# Reviewing a minibinder for a Pseudonocardia CBS domain protein

Target, a CBS domain-containing protein from Pseudonocardia: MPPMVESATPADPVKKIMAELVATVGYDESLRSVAQELVADEVGAVVVTSTGEPLGLISERDLVTVEATGGDLDTRQAADVMTTDLVTARREDSIESVGRLMLDAGVRHIVIKDGDDMVGLVSMRDVLAVLLEPPVSA

Starting binder, 74 residues: QKEYDPEVLEFAKELAKDILEIAKEHGLDPEEALDKLMVFRSESHFRPMSLSVEEFKRLISEFLKELEEEEKNQ

Modelled complex:
């Protein structure tokens, strides 16, 4: 575990575990550019934007699906494959409530907002790491 | 032979992969990890997937078993 990070609990606000640097790509960028961004930022998903406005989300799994179905990462654009039904939560929502939202909505990433601003991204793995953490001894 | 919406199958399969990985990191049995996750659901039906908690849990458990069998054969 990284030093200086306190263990989060399910009742803690999601801002405690969210990724504050949200990786983005433009809507007209190639899926190759999307893949490069995922690798460069070491993230499982990127937000697709137009002039800073979030339009959708693309995950590593989406790219695998494109490759598995014979798609060409160089010619397909982010807008062509992105999921446009973004599920959002507020930065003060509890981690367990965000996890429940993921399960209820069937999504593995949730965009975290502060008002109208996108301020973070959280993954199912981030949430599961908290929800499945063994109790602290003592 | 239950037929599921492909989106539901994909979500359940990916969730099972995440559970298996995290359970290994925490030293938990994957089925115990699944049970812990379901406790955080105080209610009821998964929407929009239209599955009960019990049906969803069973589907994930089946994927967990498949994934564990694949590891034993590797």
């Amino acid at each position: 575990m990284p030093p200086m990070v306190e263990s989060a609990t399910p009742a803690d606000p999601v801002k405690k575990i969210m990724a504050e640097l949200v990786a983005t790509v433009g809507y007209d960028e190639s899926l190759r550019s999307v893949a490069q961004e995922l690798v460069a930022d070491e993230v499982g998903a990127v937000v697709v934007t137009s002039t800073g406005e979030p339009l959708g989300l693309i995950s590593e799994r989406d790219l695998v699906t494109v490759e598995a179905t014979g798609g060409d990462l160089d010619t397909r654009q982010a807008a062509d494959v992105m999921t446009t039904d973004l599920v959002t939560a507020r930065r003060e929502d509890s981690i367990e409530s965000v996890g429940r939202l993921m399960l209820d909505a069937g999504v593995r990433h949730i965009v975290i907002k502060d008002g109208d601003d996108m301020v973070g991204l959280v993954s199912m793995r981030d949430v599961l790491a908290v929800l499945l953490e063994p109790p602290v001894s003592a | 032979q239950k037929e599921y919406d492909p989106e539901v199958l994909e979500f359940a399969k990916e969730l099972a992969k995440d559970i298996l990985e995290i359970a290994k990191e925490h030293g938990l049995d994957p089925e115990e990890a699944l049970d812990k996750l379901m406790v955080f659901r105080s209610e009821s039906h998964f929407r929009p997937m239209s599955l009960s908690v019990e049906e969803f849990k069973r589907l994930i458990s089946e994927f967990l078993k498949e994934l564990e069998e694949e590891e034993k054969n590797q």

The site on the target is largely helical. Leu103, Met124, Leu128, Leu131 and Leu132 provide a hydrophobic surface, with Arg61, Arg108 and Arg125 on the side facing the binder's first helix, and Glu96, Arg100 and Asp104 toward its second helix and the following loop.

All structures and binding outcomes here are model predictions, not assay measurements. Each trial is compared with the parent sequence, meaning the best design up to that point.

## Trial 1: Lys36→Leu

The predicted outcome of Lys36→Leu is a large loss of affinity. In the parent sequence, this second-helix lysine rests against target Leu132. Leucine might seem a natural partner, yet the model cannot place the variant reliably. The position may need a polar tip, though no contacts are available to confirm that.

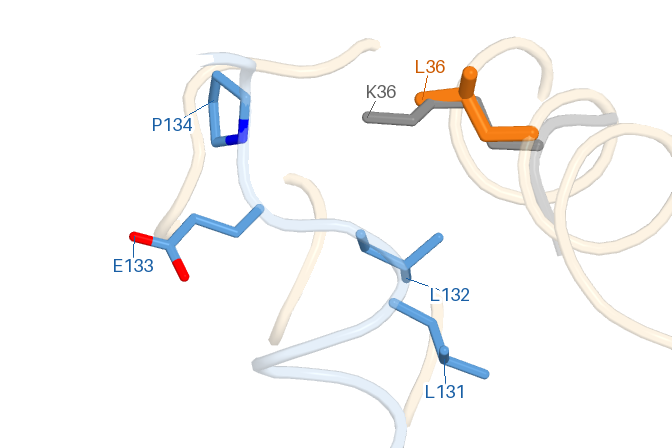
Lys36→Leu overlaid on the parent pose near target Leu131 to Pro134, with the old side chain gray, the new one orange and target residues blue. Only one of the repeated predictions is pictured each time, with dashes for its possible hydrogen bonds; the text counts only contacts that most of the models share.

## Trial 2: Lys17→Trp

Introduced into the first helix, Lys17→Trp is predicted to be neutral for binding. Lysine only grazes target Arg61, and tryptophan finds no lasting partner. Target Arg125 trades its salt bridge with binder Asp18 for one with Glu25, and binder Ser42 meets target Arg100. The parent sequence stays.

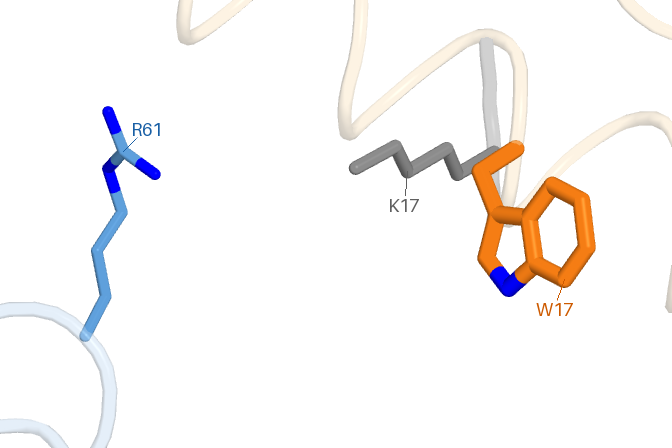
Lys17→Trp beside target Arg61.

## Trial 3: Leu37→Met

With Leu37→Met, the binder is expected to bind less tightly. From the second helix, leucine touches target Leu103 and Leu128, while methionine keeps only Leu128. A branched side chain probably fits this hydrophobic patch better than a flexible, linear one.

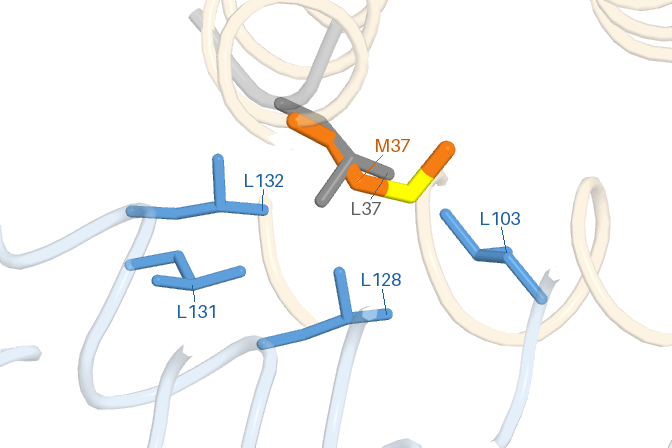
Leu37→Met among target Leu103, Leu128, Leu131 and Leu132.

## Trial 4: Pro48→Ile

Pro48→Ile leaves predicted binding about as it is. The loop proline brushes target Asp104 and Ala105. Isoleucine settles against Ala105 and binder Leu15 reaches target Leu128, but binder Leu28 leaves target Leu132. The change is not kept.

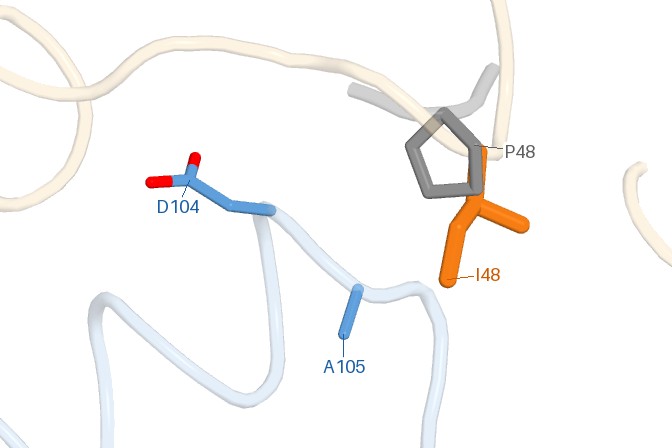
Pro48→Ile beside target Asp104 and Ala105.

## Trial 5: Phe56→Pro

In the model, Phe56→Pro makes the binder far less sticky toward the target. Phe56 has no consistent target contact in the parent sequence, yet the variant has no dependable binding position. Proline lacks the backbone NH that helices rely on, so it probably disrupts the third helix and the fold supporting the interface.

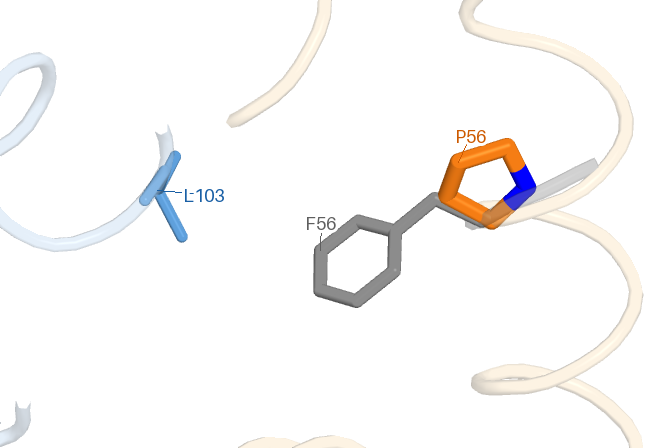
Phe56→Pro overlaid on the parent pose near target Leu103.

## Trial 6: Pro48→Glu

For Pro48→Glu, the prediction is essentially unchanged affinity. Glutamate just skims target Asp104, and binder Asp18 loses its salt bridge to target Arg125. With both hydrophobic and acidic replacements tolerated, this loop position appears to contribute little in this parent sequence. Proline stays.

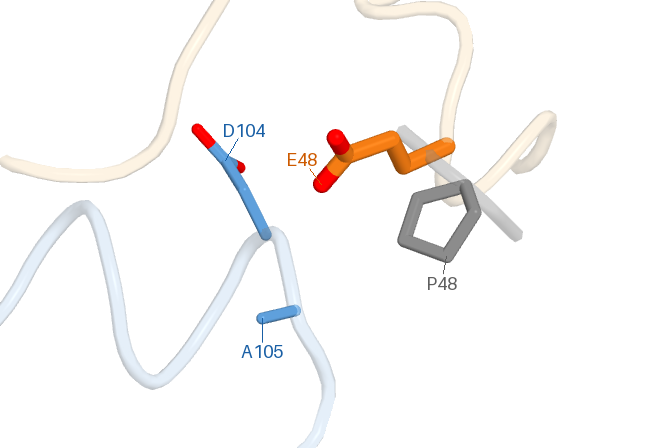
Pro48→Glu beside target Asp104 and Ala105.

## Trial 7: Leu37→Tyr

Leu37→Tyr is a major setback for predicted binding. Where leucine sits against target Leu103 and Leu128, tyrosine yields no trustworthy complex. Its ring and hydroxyl may be too bulky and polar for the space. Together with the methionine result, this suggests a spot that is selective about shape.

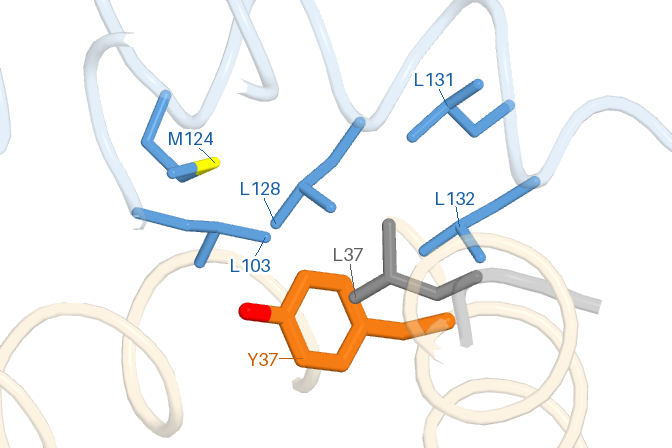
Leu37→Tyr near target Leu103, Met124, Leu128, Leu131 and Leu132.

## Trial 8: His45→Asp

With His45→Asp, the binder is expected to bind more tightly. The loop histidine hardly reaches target Asp104, and aspartate holds no target contact of its own. New packing appears elsewhere, between binder Phe46 and target Asp104 and between binder Glu21 and target Arg125. The benefit may come indirectly, through the loop's shape. This variant becomes the parent sequence.

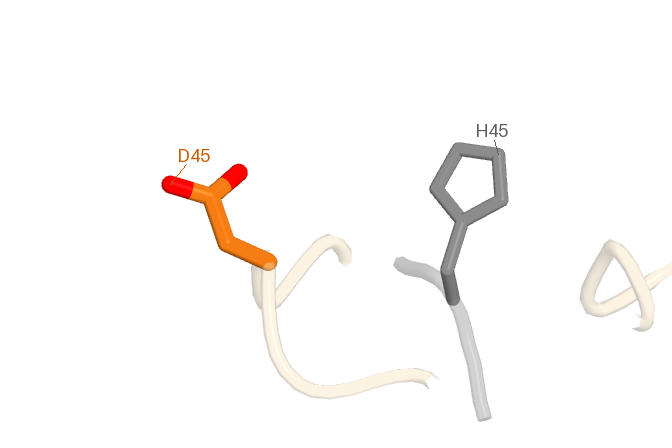
His45→Asp with the earlier binder overlaid on the new pose, and no target residue close enough to show.

## Trial 9: Arg41→Tyr

Arg41→Tyr strengthens predicted binding. Arginine, in the second helix, touches target Leu103 and forms a salt bridge with Asp104. Tyrosine gives up that bridge but lies against target Glu96, Gly99, Arg100, Leu103 and Leu131, and hydrogen bonds to the backbone of Glu96 and Arg100. Glycine has no side chain, so Gly99 plausibly leaves room for a ring to approach the target helix.

The binder's loop also engages target Leu103: Phe46 and Pro48 pack against it and Met49 forms a backbone-to-backbone hydrogen bond, although binder Leu37 loses touch with it. Tyr41 joins Asp45 in the parent sequence.

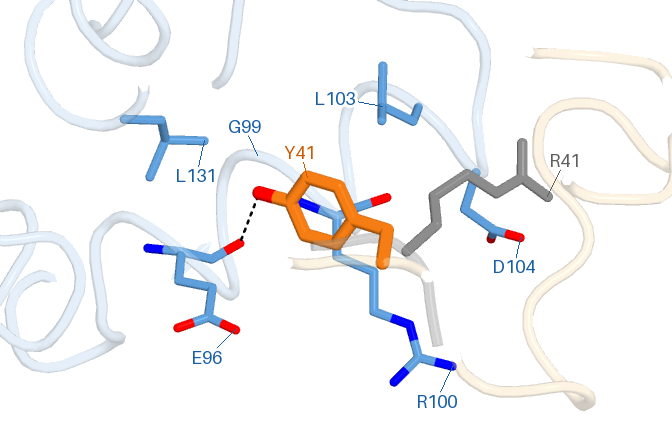
Arg41→Tyr among target Glu96, Gly99, Arg100, Leu103, Asp104 and Leu131.

## Trial 10: Arg47→Asn

Arg47→Asn renders the modelled binder less sticky toward the target. Both side chains only graze target Asp104 from the loop. However, binder Tyr41 loses both hydrogen bonds to the target backbone, and binder Phe46 leaves target Arg100. Arginine may help position the loop, perhaps through attraction to Asp104.

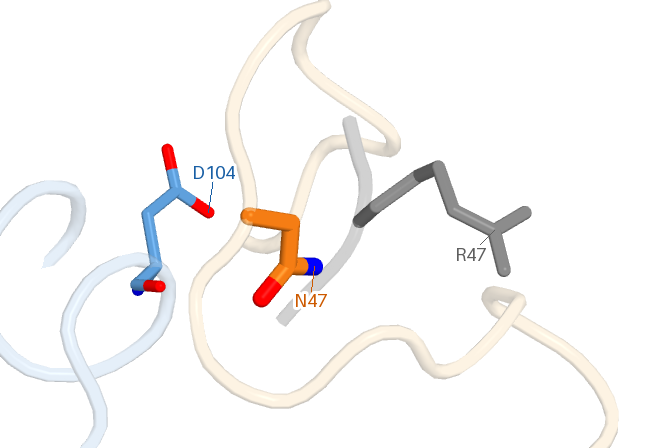
Arg47→Asn near target Asp104, with the earlier binder overlaid on the new pose.

## Trial 11: Val8→Ala

The computed outcome of Val8→Ala is a loss of affinity. Neither residue makes lasting target contact from this first-helix position, but binder Tyr41 loses its hydrogen bond to target Glu96. The contacts do not explain this distant effect; looser packing within the binder is one possibility.

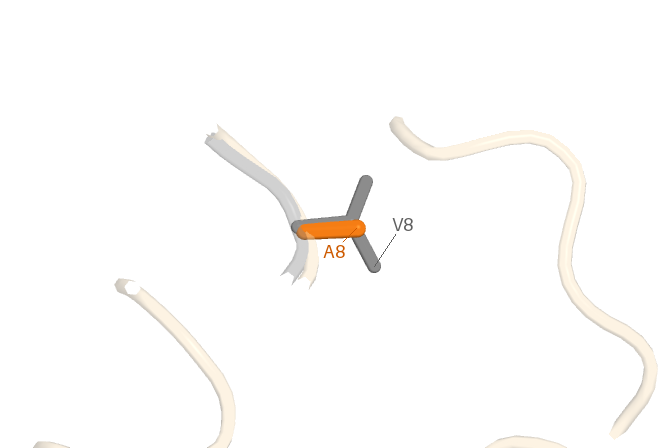
Val8→Ala, with no target residue close enough to show.

## Trial 12: Glu14→Asp

In the first helix, Glu14→Asp is a neutral change for predicted binding. Glutamate forms a salt bridge with target Arg61 and leans on Arg108. Aspartate keeps both contacts and adds a bridge to Arg108, without a clear benefit. Either acid seems to suit these arginines, and Glu14 stays.

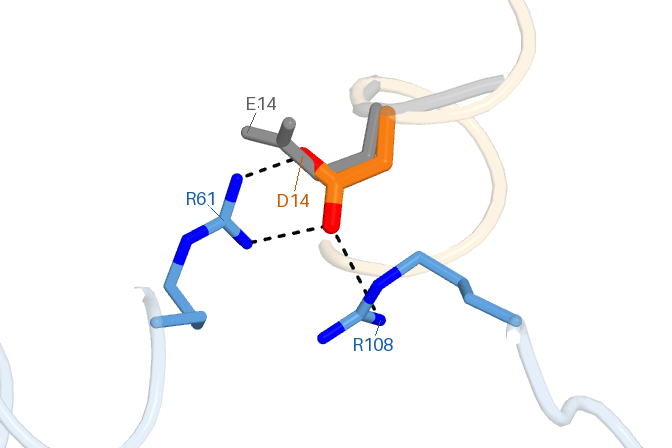
Glu14→Asp beside target Arg61 and Arg108.

## Trial 13: Phe46→Met

With Phe46→Met, the binder is expected to hold the target less tightly. The loop phenylalanine covers target Arg100, Leu103 and Asp104, whereas methionine misses Leu103. Binder Phe40 gains a backbone hydrogen bond to target Arg100, but Tyr41 loses both its hydrogen bonds to the target. The broad ring probably helps keep this region seated.

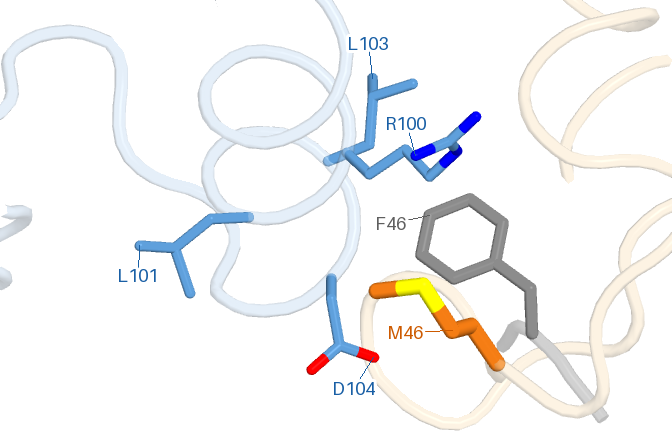
Phe46→Met beside target Arg100, Leu101, Leu103 and Asp104.

## Trial 14: Phe11→Leu

Phe11→Leu sharply weakens predicted binding. From the first helix, phenylalanine nestles among target Leu103, Gly106, Val107, Arg108 and Met124. Leucine makes only glancing contact with Leu103, Gly106 and Met124. Binder Leu28 picks up target Pro134, but Tyr41 loses both hydrogen bonds and Met49 loses its bond to target Leu103. Hydrophobicity alone seems insufficient here: the pocket appears to need the ring's size and reach.

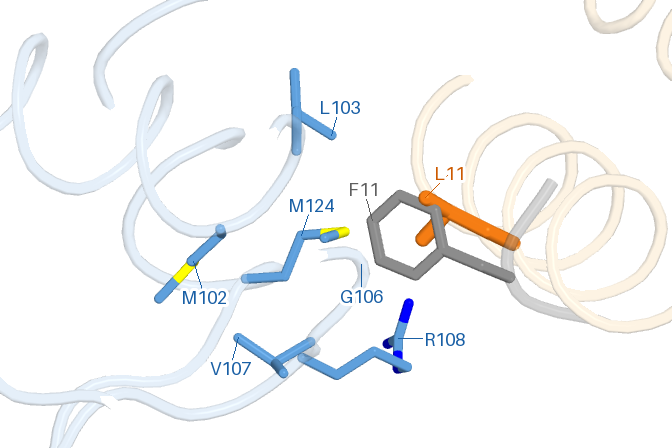
Phe11→Leu among target Met102, Leu103, Gly106, Val107, Arg108 and Met124.

## Trial 15: Phe40→Tyr

By prediction, Phe40→Tyr makes the binder less sticky. This second-helix phenylalanine contacts target Pro10, Glu96 and Leu131, and tyrosine drops Pro10. Some packing is gained elsewhere, including binder Leu37 against target Leu103, but binder Asp18 loses its salt bridge to target Arg108 and Tyr41 loses both hydrogen bonds. The added hydroxyl may push the neighboring Tyr41 out of position.

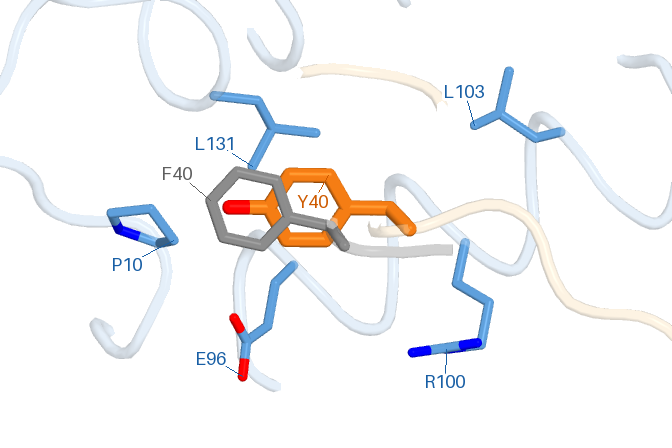
Phe40→Tyr near target Pro10, Glu96, Arg100, Leu103 and Leu131.

## Trial 16: Lys36→His

For Lys36→His, the model predicts little change in affinity. In the current parent sequence, lysine rests on target Leu132 and hydrogen bonds to the backbone of Glu133. Histidine only brushes Leu131 and Leu132, while binder Glu14 and Asp18 add packing against target Arg61 and Leu128, respectively. Lysine's particular contacts thus look dispensable, and the earlier leucine result may reflect lost polarity. Lys36 stays.

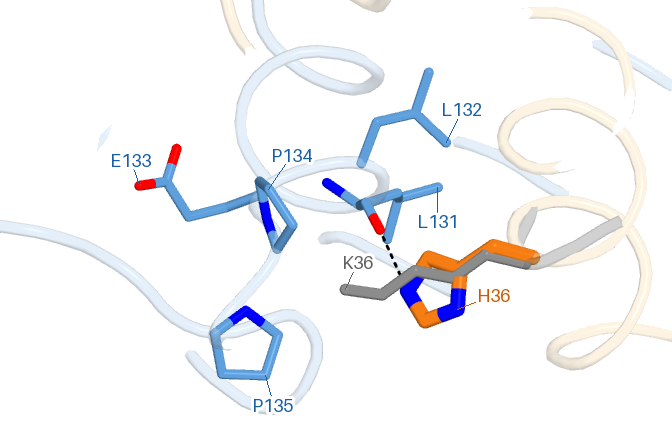
Lys36→His beside target Leu131 to Pro135.

## Trial 17: Phe40→Trp

Phe40→Trp is a setback for modelled binding. Tryptophan leaves target Pro10, keeps Glu96 and Leu131, reaches Gly99 and Arg100, and hydrogen bonds with Glu96 and Arg100. Binder Tyr41 trades its original hydrogen bonds for others, including one to target Asp104, and binder Phe46 leaves target Leu103. The larger ring seems to intrude on Tyr41's space, at a cost its own contacts do not repay.

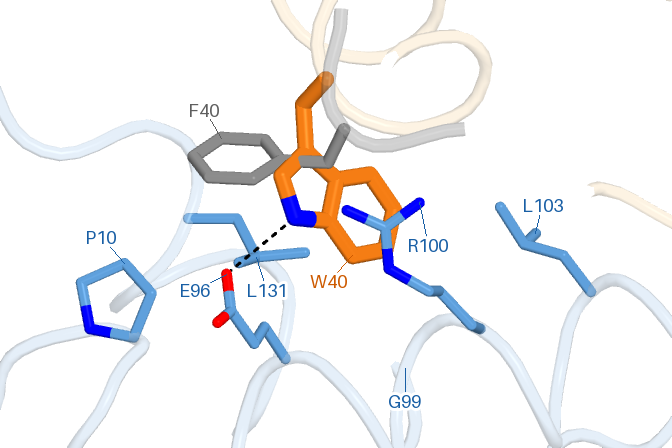
Phe40→Trp among target Pro10, Glu96, Gly99, Arg100, Leu103 and Leu131.

## Trial 18: Phe40→Asn

With Phe40→Asn, the binder is expected to bind about as tightly as before. Asparagine retains target Glu96 and gives up Pro10 and Leu131, while binder Tyr41 keeps its hydrogen bonds. Across the three replacements, leaving room for Tyr41 appears to matter more than the contacts of position 40 itself. Phe40 stays.

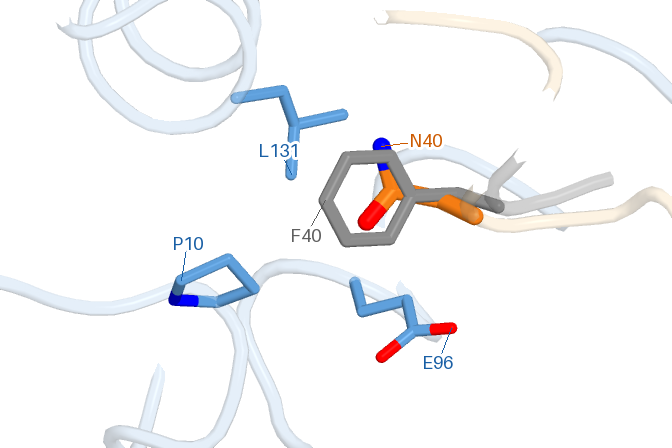
Phe40→Asn near target Pro10, Glu96 and Leu131.

## Trial 19: Ile60→Val

Ile60→Val leaves computed binding much as it is. Neither side chain makes sustained target contact from the third helix, and the binder apparently tolerates one fewer carbon here. The change is not kept.

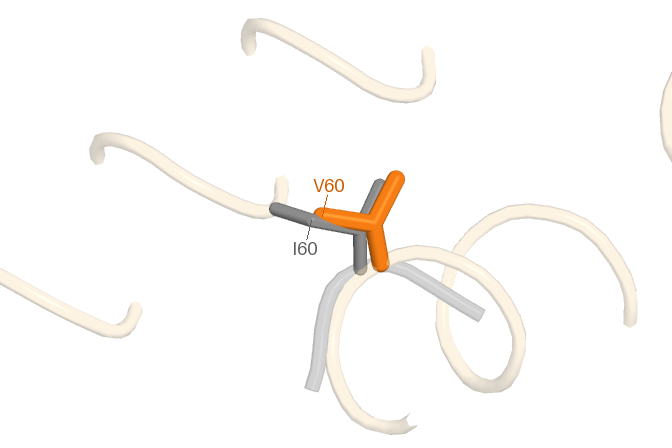
Ile60→Val, with no target residue close enough to show.

## The resulting design

The best design is that of trial 9, carrying His45→Asp and Arg41→Tyr. It is predicted to bind far better than the starting binder, and the model is confident in its interface.

Final sequence: QKEYDPEVLEFAKELAKDILEIAKEHGLDPEEALDKLMVFYSESDFRPMSLSVEEFKRLISEFLKELEEEEKNQ

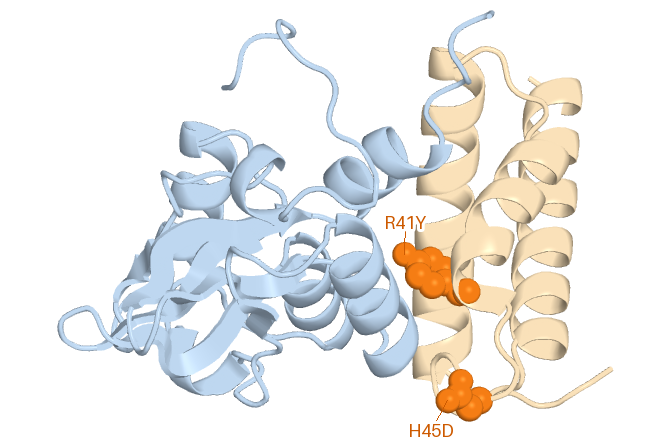
The final complex, with the target pale blue, the binder pale orange and the side chains of Tyr41 and Asp45 as orange spheres.

## What this target wants from a binder

The predictions favor three aromatic side chains around target Leu103. Binder Phe11 fills the pocket that extends to target Met124, Phe46 covers target Arg100 and Asp104, and Tyr41 lies over target Gly99 while hydrogen bonding to the target backbone. Once Tyr41 is present, every change that lowers predicted affinity also removes at least one of those bonds.

Along target Leu128, Leu131 and Leu132, the modelled interface uses aliphatic side chains, with leucine preferred at binder position 37 and untested contributions from Ile22 and Ala33. Acids on the binder's first helix, at 10, 14, 18, 21 and 25, pair with target Arg61, Arg108 and Arg125, although individual salt bridges can shift without a predicted penalty. The model also favors a polar residue at binder position 36, and Asp45 and Arg47 in the loop.

The predictions argue against replacing the binder's rings at 11 and 46 with slimmer side chains, placing methionine or tyrosine at 37, or exceeding phenylalanine's size at 40. They also caution against alanine at 8 and proline at 56, where changes cost predicted affinity even though the original residues have no lasting hold on the target when tested.